Q: The target is thioredoxin from Hyphomicrobium: MLALASNAQAAELIMVRQTGCSWCALWDREIGPIYPVSDEGRFAPLRHIDLRAPLPSFITKPVTVTPTFILVEDDREIGRITGYPGETFFWGMLSEIFELSSFGQNKPS

The starting nanobody, numbered sequentially, is: QVQLVESGGGLVQAGGSLRLSCAASGSISRFLTIGWYRQAPGKQRELVAAIFRRRGTGYADSVKGRFTLSRDNAKNTVYLQMNSLKPEDTAVYYCNVQALDEYWGQGTQVTVSS

Here is the predicted structure of the unmutated complex.
């Protein structure tokens, strides 16, 4: 039963989006090509969920703005970013929520 | 668990100044991000300025050099000093604290007349 230890991802970044969302399109252009090759993206691969689709049941706070980014780890919501604040702010906000996950747990002081 | 109350909005002539305040009723010592957003009519809400727990303070390009975000820990209050105001700054301004949960204030209207 343990034969699935092939570097399985324990964390994901959920991007809640919808058709016609201009801020989602801007994120796709500015961040989208970079995220998968960043340290954050390798730790928490991106997953798209449409605004009208159900979220995983452990996510109890609603989403009313697109895009919304939700960092999840081990079936728990770690943190979220509501809206796309532009390239400069996005990475800063992302870094703050990633520090709450195992991405940041064992940092030397 | 945290309530945010904004104040300081109003009507001002272009070139003028306003100082917005955001008083928190509960502990925000474990915040990740504290910031101000604004929403103009017909536009999406945008982040204007933010304090990051680990990375200091950032500003949107449109307000850099004119707006200053500061914090008074003793009063559990965050301030947005807005100088050299322009009609384009007209919006409802919202205080936001992001921690384990996300908290929003009710918003305060800023109107800059030309």
């Amino acid at each position: 039963m343990l034969a699935l230890a092939s570097n399985a991802q324990a964390a994901e970044l959920i991007m809640v989006r919808q058709t016609g969302c201009s801020w989602c399109a801007l994120w796709d252009r500015e961040i989208g090509p970079i995220y998968p090759v960043s340290d954050e993206g390798r730790f928490a691969p991106l997953r798209h969920i449409d605004l009208r689709a159900p979220l995983p049941s452990f996510i109890t706070k609603p989403v009313t703005v697109t895009p919304t980014f939700i960092l999840v780890e081990d079936d728990r919501e770690i943190g979220r970013i509501t809206g796309y604040p532009g390239e400069t702010f996005f990475w800063g906000m992302l870094s703050e929520i990633f520090e709450l996950s195992s991405f940041g747990q064992n940092k030397p002081s | 668990q945290v309530q945010l109350v904004e104040s300081g909005g109003g009507l001002v002539q272009a070139g003028g100044s306003l100082r917005l305040s955001c008083a928190a009723s509960g502990s925000i010592s474990r915040f990740l991000t504290i910031g101000w957003y604004r929403q103009a009519p017909g536009k999406q809400r945008e982040l204007v300025a933010a304090i990051f727990r680990r990375r200091g303070t950032g500003y949107a390009d449109s307000v850099k050099g004119r707006f200053t975000l500061s914090r008074d820990n003793a009063k559990n209050t965050v301030y947005l000093q807005m100088n050299s105001l322009k009609p384009e700054d007209t919006a409802v301004y919202y205080c936001n604290v992001q921690a384990l949960d996300e908290y929003w204030g009710q918003g305060t209207q800023v109107t800059v007349s030309s």

A: Every structure and binding outcome here is a computed prediction, not a measurement.

Q: The first step is Q98L, in the binder's CDR3. What happens?

A: The starting design has no reliable placement on the target, so its residues' contacts are unknown. The substitution is expected to reduce affinity. The variant cannot be placed either, and the start remains the current lead.

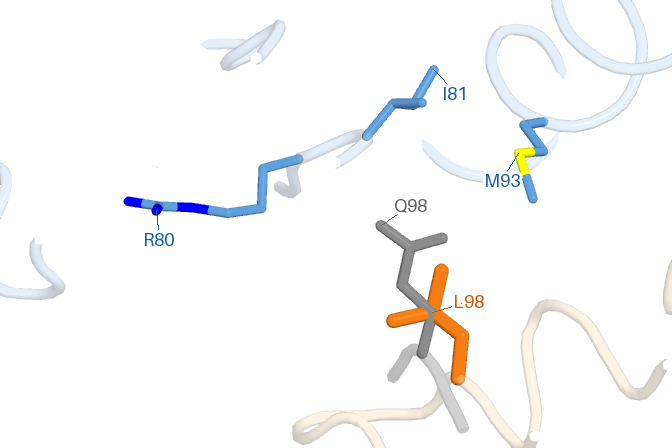
Q98L near target R80, I81 and M93, with the old side chain gray, the new one orange and target residues blue. In every panel, a dashed line is a polar contact in that particular model; the text counts only contacts that most of the models share.

Q: What about A50S+F52Y, in CDR2?

A: This pair is predicted to bind more weakly. Each substitution adds a hydroxyl, but without a dependable structure or a separate comparison, neither can be blamed.

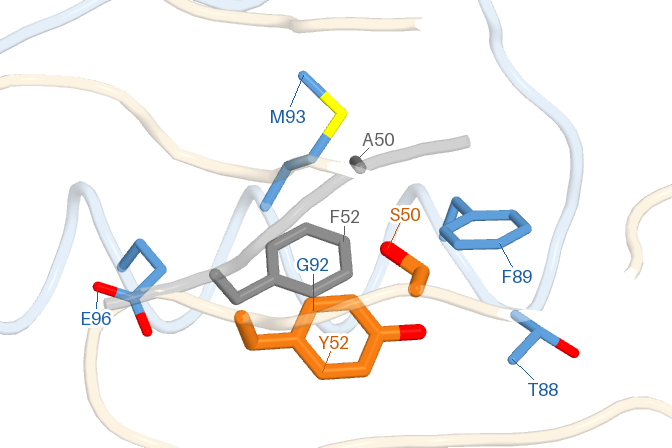
A50S+F52Y beside target T88, F89, G92, M93 and E96.

Q: And F52L alone?

A: Predicted affinity hardly moves, so the start stays. The model does place this leucine against target F89, G92 and M93, a helical patch suited to a nonpolar side chain.

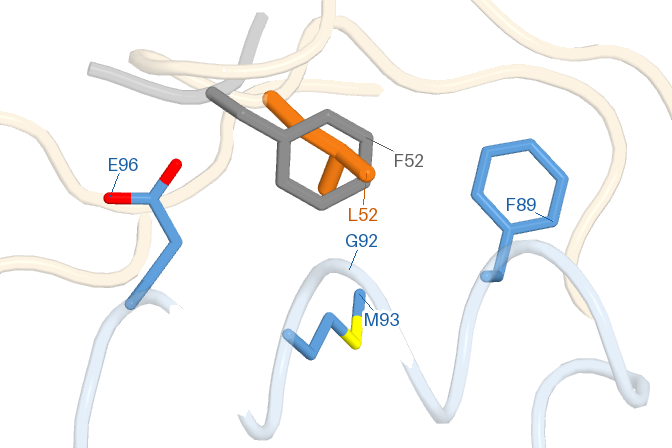
F52L with target F89, G92, M93 and E96.

Q: How does Y59E+Q98L fare, spanning CDR2 and CDR3?

A: Weaker binding is predicted, with no trustworthy contacts to explain it. Q98L is unfavorable alone, so the glutamate's role is unclear.

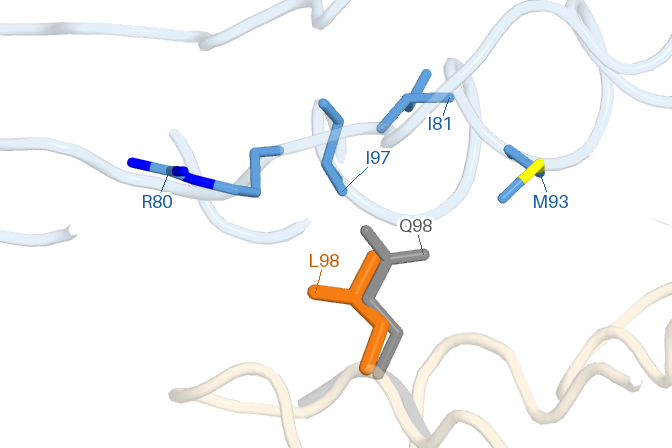
Q98L among target R80, I81, M93 and I97.

Q: G58Y+E102A adds a ring to CDR2 and removes a charge from CDR3. What follows?

A: It is expected to reduce affinity. The binder's position remains uncertain, and so does the cause.

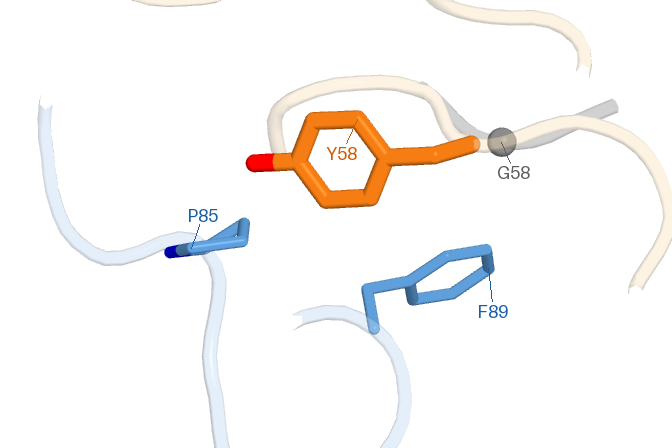
G58Y near target P85 and F89, with the old binder overlaid on the new pose.

Q: What does L100P do in the binder's CDR3?

A: It leaves predicted affinity about level. Proline restricts the backbone, but no clear binding arrangement emerges.

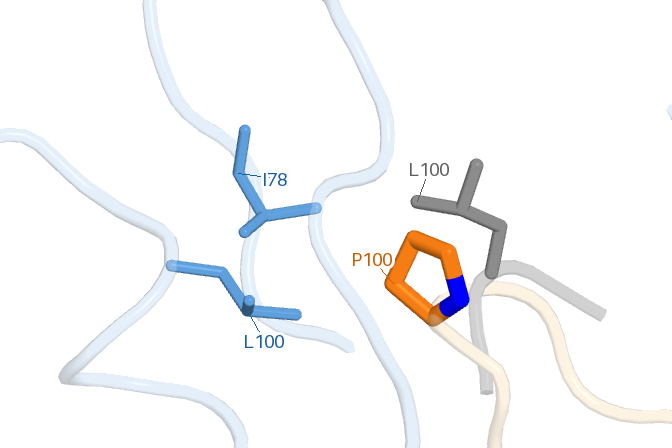
Binder L100P beside the target's I78 and L100.

Q: And L32W+Q98F, in CDR1 and CDR3?

A: Binding is predicted to be much the same. Two added aromatic side chains still leave the interface undefined.

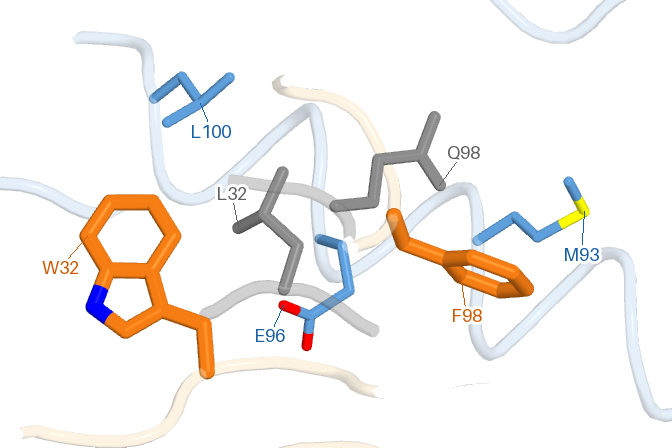
L32W+Q98F near target M93, E96 and L100, with the old binder overlaid on the new pose.

Q: What about Q98V?

A: Little change in affinity is expected. The structure is too uncertain to show why valine is tolerated where leucine is not. The start is still the current lead.

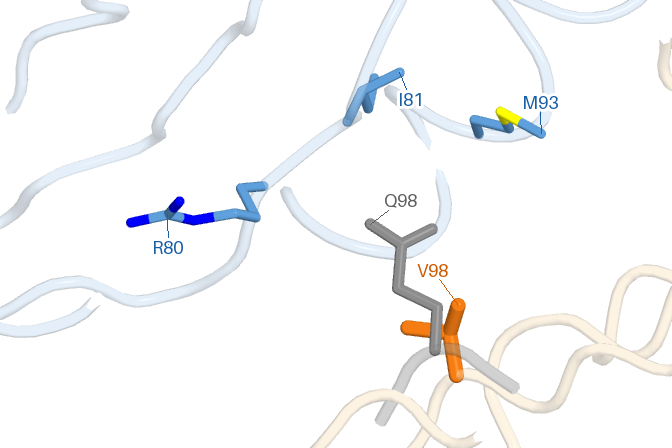
Q98V with target R80, I81 and M93.

Q: L32V+R55S shortens side chains in CDR1 and CDR2. How does it compare?

A: It is predicted to bind more weakly. Both nonpolar bulk and a positive charge are removed, and no reliable contacts indicate which matters.

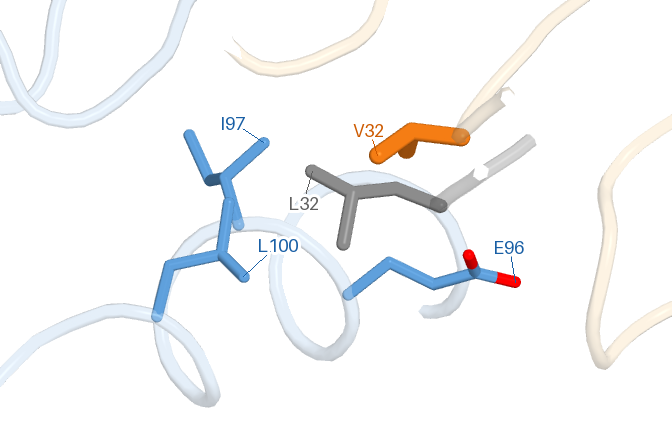
L32V near target E96, I97 and L100.

Q: What comes of F52Y+R53K, in CDR2?

A: Neither old residue has known partners. The variant is predicted to bind far more tightly and becomes the current lead. Binder Y52 lies against target G92, M93 and E96 and hydrogen-bonds to the backbone of F89, while binder K53 just grazes target E96. Tyrosine plausibly suits this helix by offering both a packing ring and a hydroxyl. Still, F52Y also appears in the unfavorable pair with A50S, so its companions seem to matter.

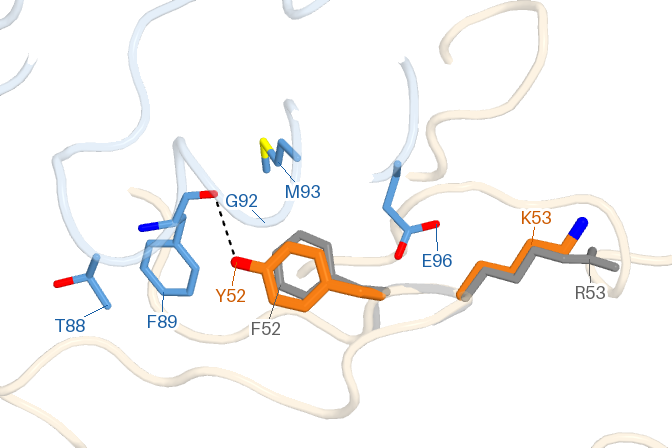
F52Y+R53K beside target T88, F89, G92, M93 and E96.

Q: What does G58D do on that background?

A: The CDR2 glycine makes only glancing contact with target F89. Aspartate is expected to enhance affinity and is carried forward. It rests against target T88 and F89 with no salt bridge, so the benefit probably comes from filling space that glycine leaves open.

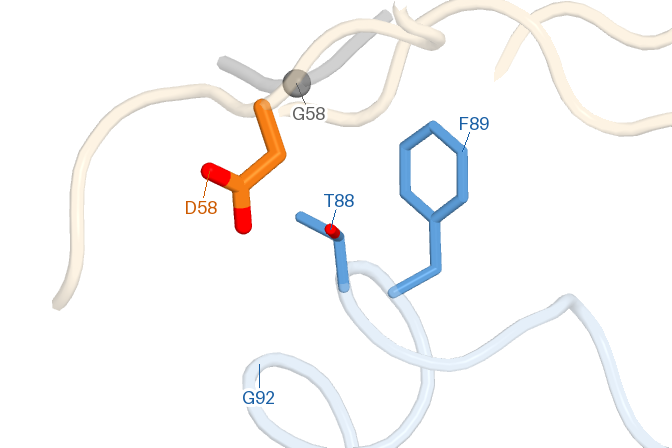
G58D with target T88, F89 and G92.

Q: And T33R+K53D?

A: Binder T33, in CDR1, sits against target M93, and binder K53 brushes target E96. Much weaker binding is predicted, and the pair is dropped. The binder loses its defined placement. Arginine may crowd the methionine, or aspartate may repel the glutamate, but the two effects cannot be separated.

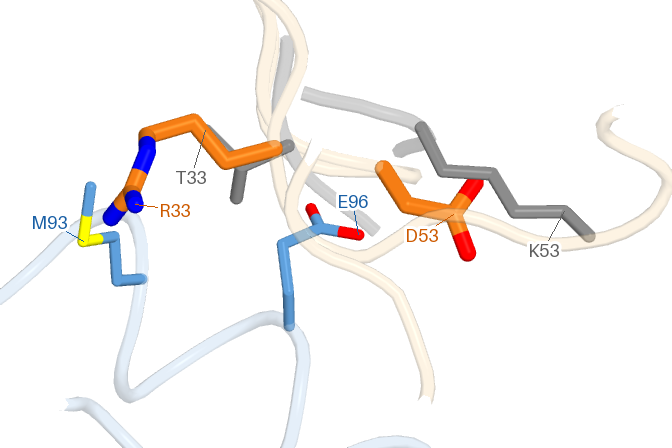
T33R+K53D near target M93 and E96, with the variant overlaid on the earlier pose.

Q: How about R55K+L100W?

A: Binder R55 touches target S95 and has a backbone hydrogen bond to E96, while binder L100 has one to target K61. The pair is expected to enhance affinity and becomes the current lead. K55 keeps the arginine's contacts. W100 keeps the backbone bond and adds packing against target K61 and E77, although binder D101 loses its salt bridge to K61. The broad indole ring is the likelier contributor, but this step does not isolate it.

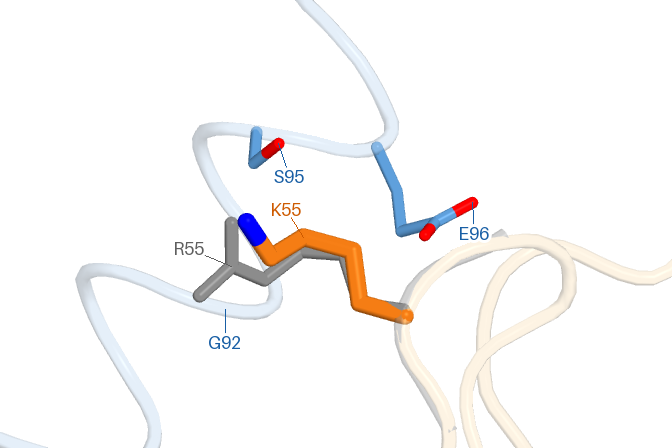
R55K beside target G92, S95 and E96.

Q: What happens with T33L+Y52L?

A: Both old residues contact target M93, and the tyrosine also covers G92 and E96. This is expected to reduce affinity sharply, so the current lead stands. No dependable complex remains. Leucine may be too bulky at 33 or a poor replacement for the ring at 52. The neutral F52L step differs in having a weaker predicted starting point and no tyrosine to lose.

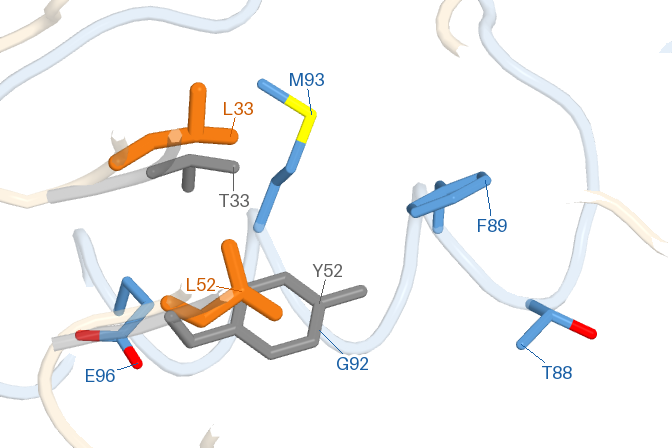
T33L+Y52L with target T88, F89, G92, M93 and E96.

Q: D58N+E102R replaces two acidic residues. What is the result?

A: Binder D58 lies against target T88 and F89, and binder E102 skims target T82. The variant is predicted to bind far more weakly and is set aside. Yet N58 hydrogen-bonds to the T88 backbone and still touches F89, while R102 settles against T82. Binder L32 also reaches target E96, and binder Y52 regains its bond to the target's F89 backbone, absent in the current lead. These contacts do not explain the loss; the shift toward positive charge is one possibility.

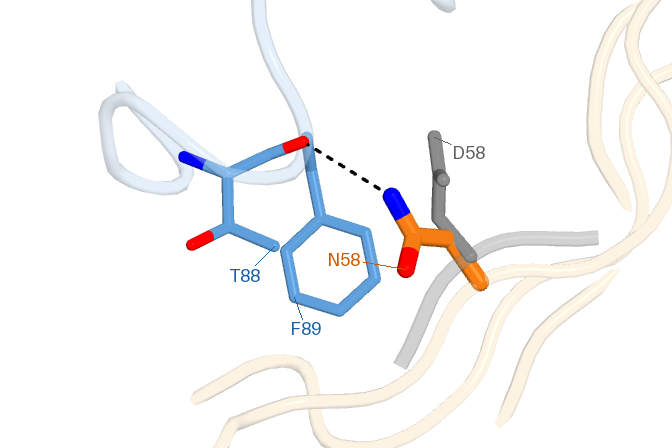
D58N beside target T88 and F89.

Q: And R54K+K55V, in CDR2?

A: Binder R54 lies against target E96 and E99, with a salt bridge and a backbone hydrogen bond to E96. Binder K55 touches target S95 and also has a backbone bond to E96. A large drop in affinity is predicted, so neither substitution is kept. The variant cannot be reliably positioned. Losing arginine's broad charged group and a neighboring positive charge may undermine the fit to this acidic patch.

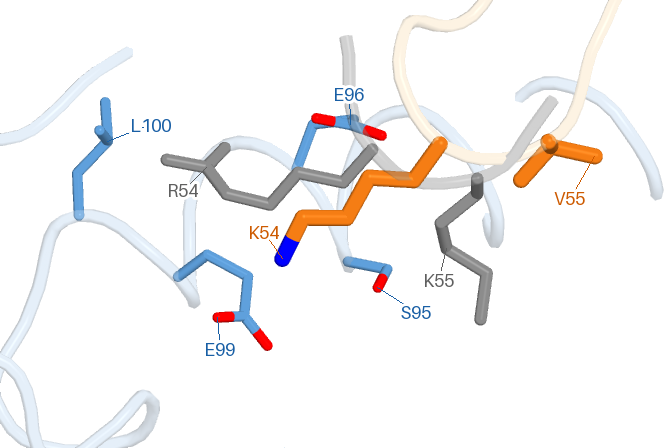
R54K+K55V near target S95, E96, E99 and L100.

Q: What about Q98L+W100L, in CDR3?

A: Binder Q98 lightly contacts target R80, while W100 rests on target K61 and E77. The pair is expected to reduce affinity and is not adopted. Binder L100 retains only the backbone bond to K61, L98 merely grazes target R80 and M93, and binder T33 loses M93. Either substitution could contribute, since the ring's packing disappears and Q98L is unfavorable in the starting design.

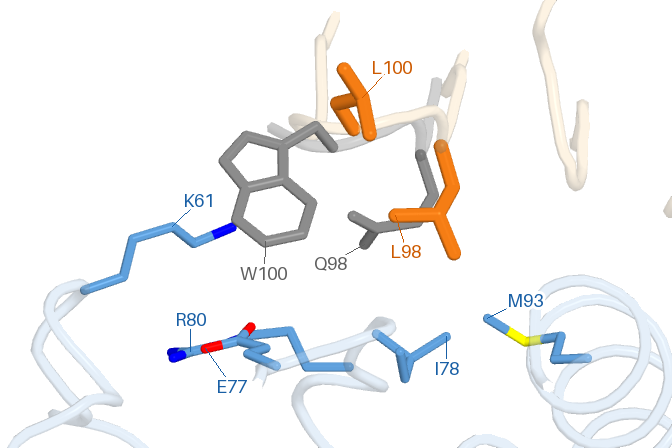
Q98L+W100L with target K61, E77, I78, R80 and M93.

Q: K53R+K55R restores two original arginines. How does that compare?

A: Binder K53 scarcely reaches target E96, and K55 contacts target S95 and E96. Predicted affinity is essentially unchanged, so the lysines stay. The backbone bond to E96 shifts from position 55 to R53, and R55 hydrogen-bonds to S95. Either basic residue seems acceptable, which points indirectly to Y52 and W100 as the sources of the earlier gains.

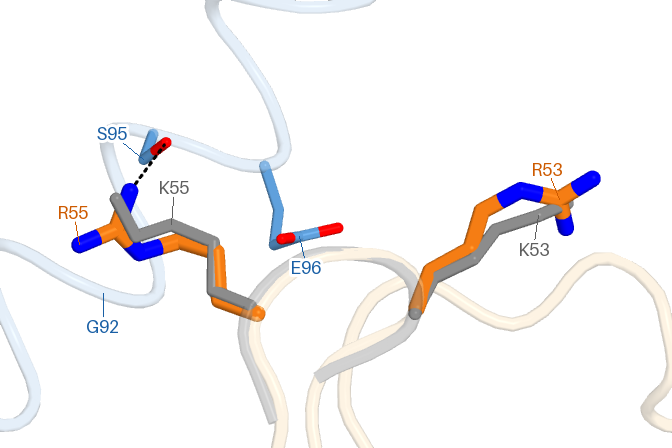
K53R+K55R beside target G92, S95 and E96.

Q: And L32V+R54K?

A: Binder L32 touches target L100, and binder R54 engages target E96 and E99. This variant is predicted to bind much more weakly and is discarded. V32 contacts target E96 and L100. K54 keeps the backbone bond, but its salt bridge goes to E99 instead of E96. Another backbone bond to E96 passes from binder K55 to K53, while binder L47 loses target P85 and binder A60 loses target F89. A shift across the interface may be responsible. Both steps containing R54K fare badly, though neither tests it alone.

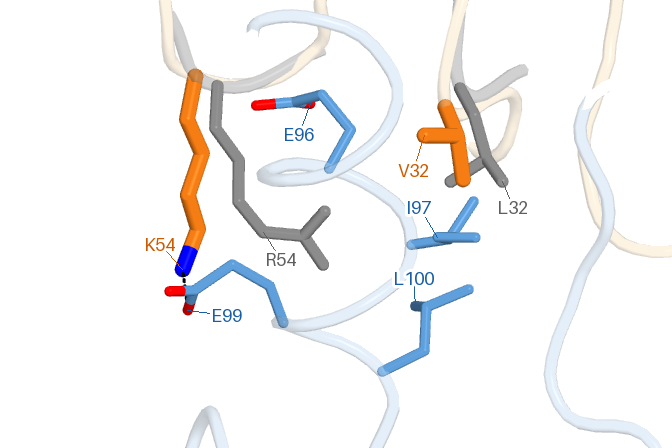
L32V+R54K near target E96, I97, E99 and L100.

Q: Which design is best overall?

A: The one carrying F52Y+R53K+R55K+G58D+L100W, which has a confidently modeled interface and is predicted to bind far more tightly than the start: QVQLVESGGGLVQAGGSLRLSCAASGSISRFLTIGWYRQAPGKQRELVAAIYKRKGTDYADSVKGRFTLSRDNAKNTVYLQMNSLKPEDTAVYYCNVQAWDEYWGQGTQVTVSS

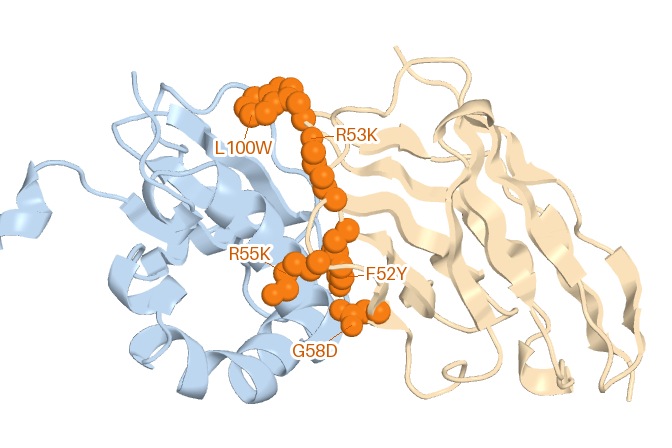
The final complex, with the target pale blue, the binder pale orange and side chains that differ from the start as orange spheres.

Q: What does this target want from a binder?

A: The predictions favor covering the target's helical surface from T88 to L100, mainly with CDR2. That means tyrosine at binder 52 over target G92, M93 and E96, a compact threonine at 33 against M93, and aspartate at 58 beside T88 and F89. The acidic E96 and E99 appear to suit arginine at binder 54, while 53 and 55 accept lysines or arginines.

Around that core, the models favor tryptophan at binder 100 against target K61 and E77. Binder L32 meets target L100, framework L47, A60 and CDR2 A50 surround target F89, and framework Q44 hydrogen-bonds to target W23, though none of these supporting residues is varied alone.

The predictions argue against leucine at binder 98 and, on the evidence of paired substitutions only, against enlarging 33, making 53 acidic, replacing Y52 or R54, or removing the acids at 58 and 102 together.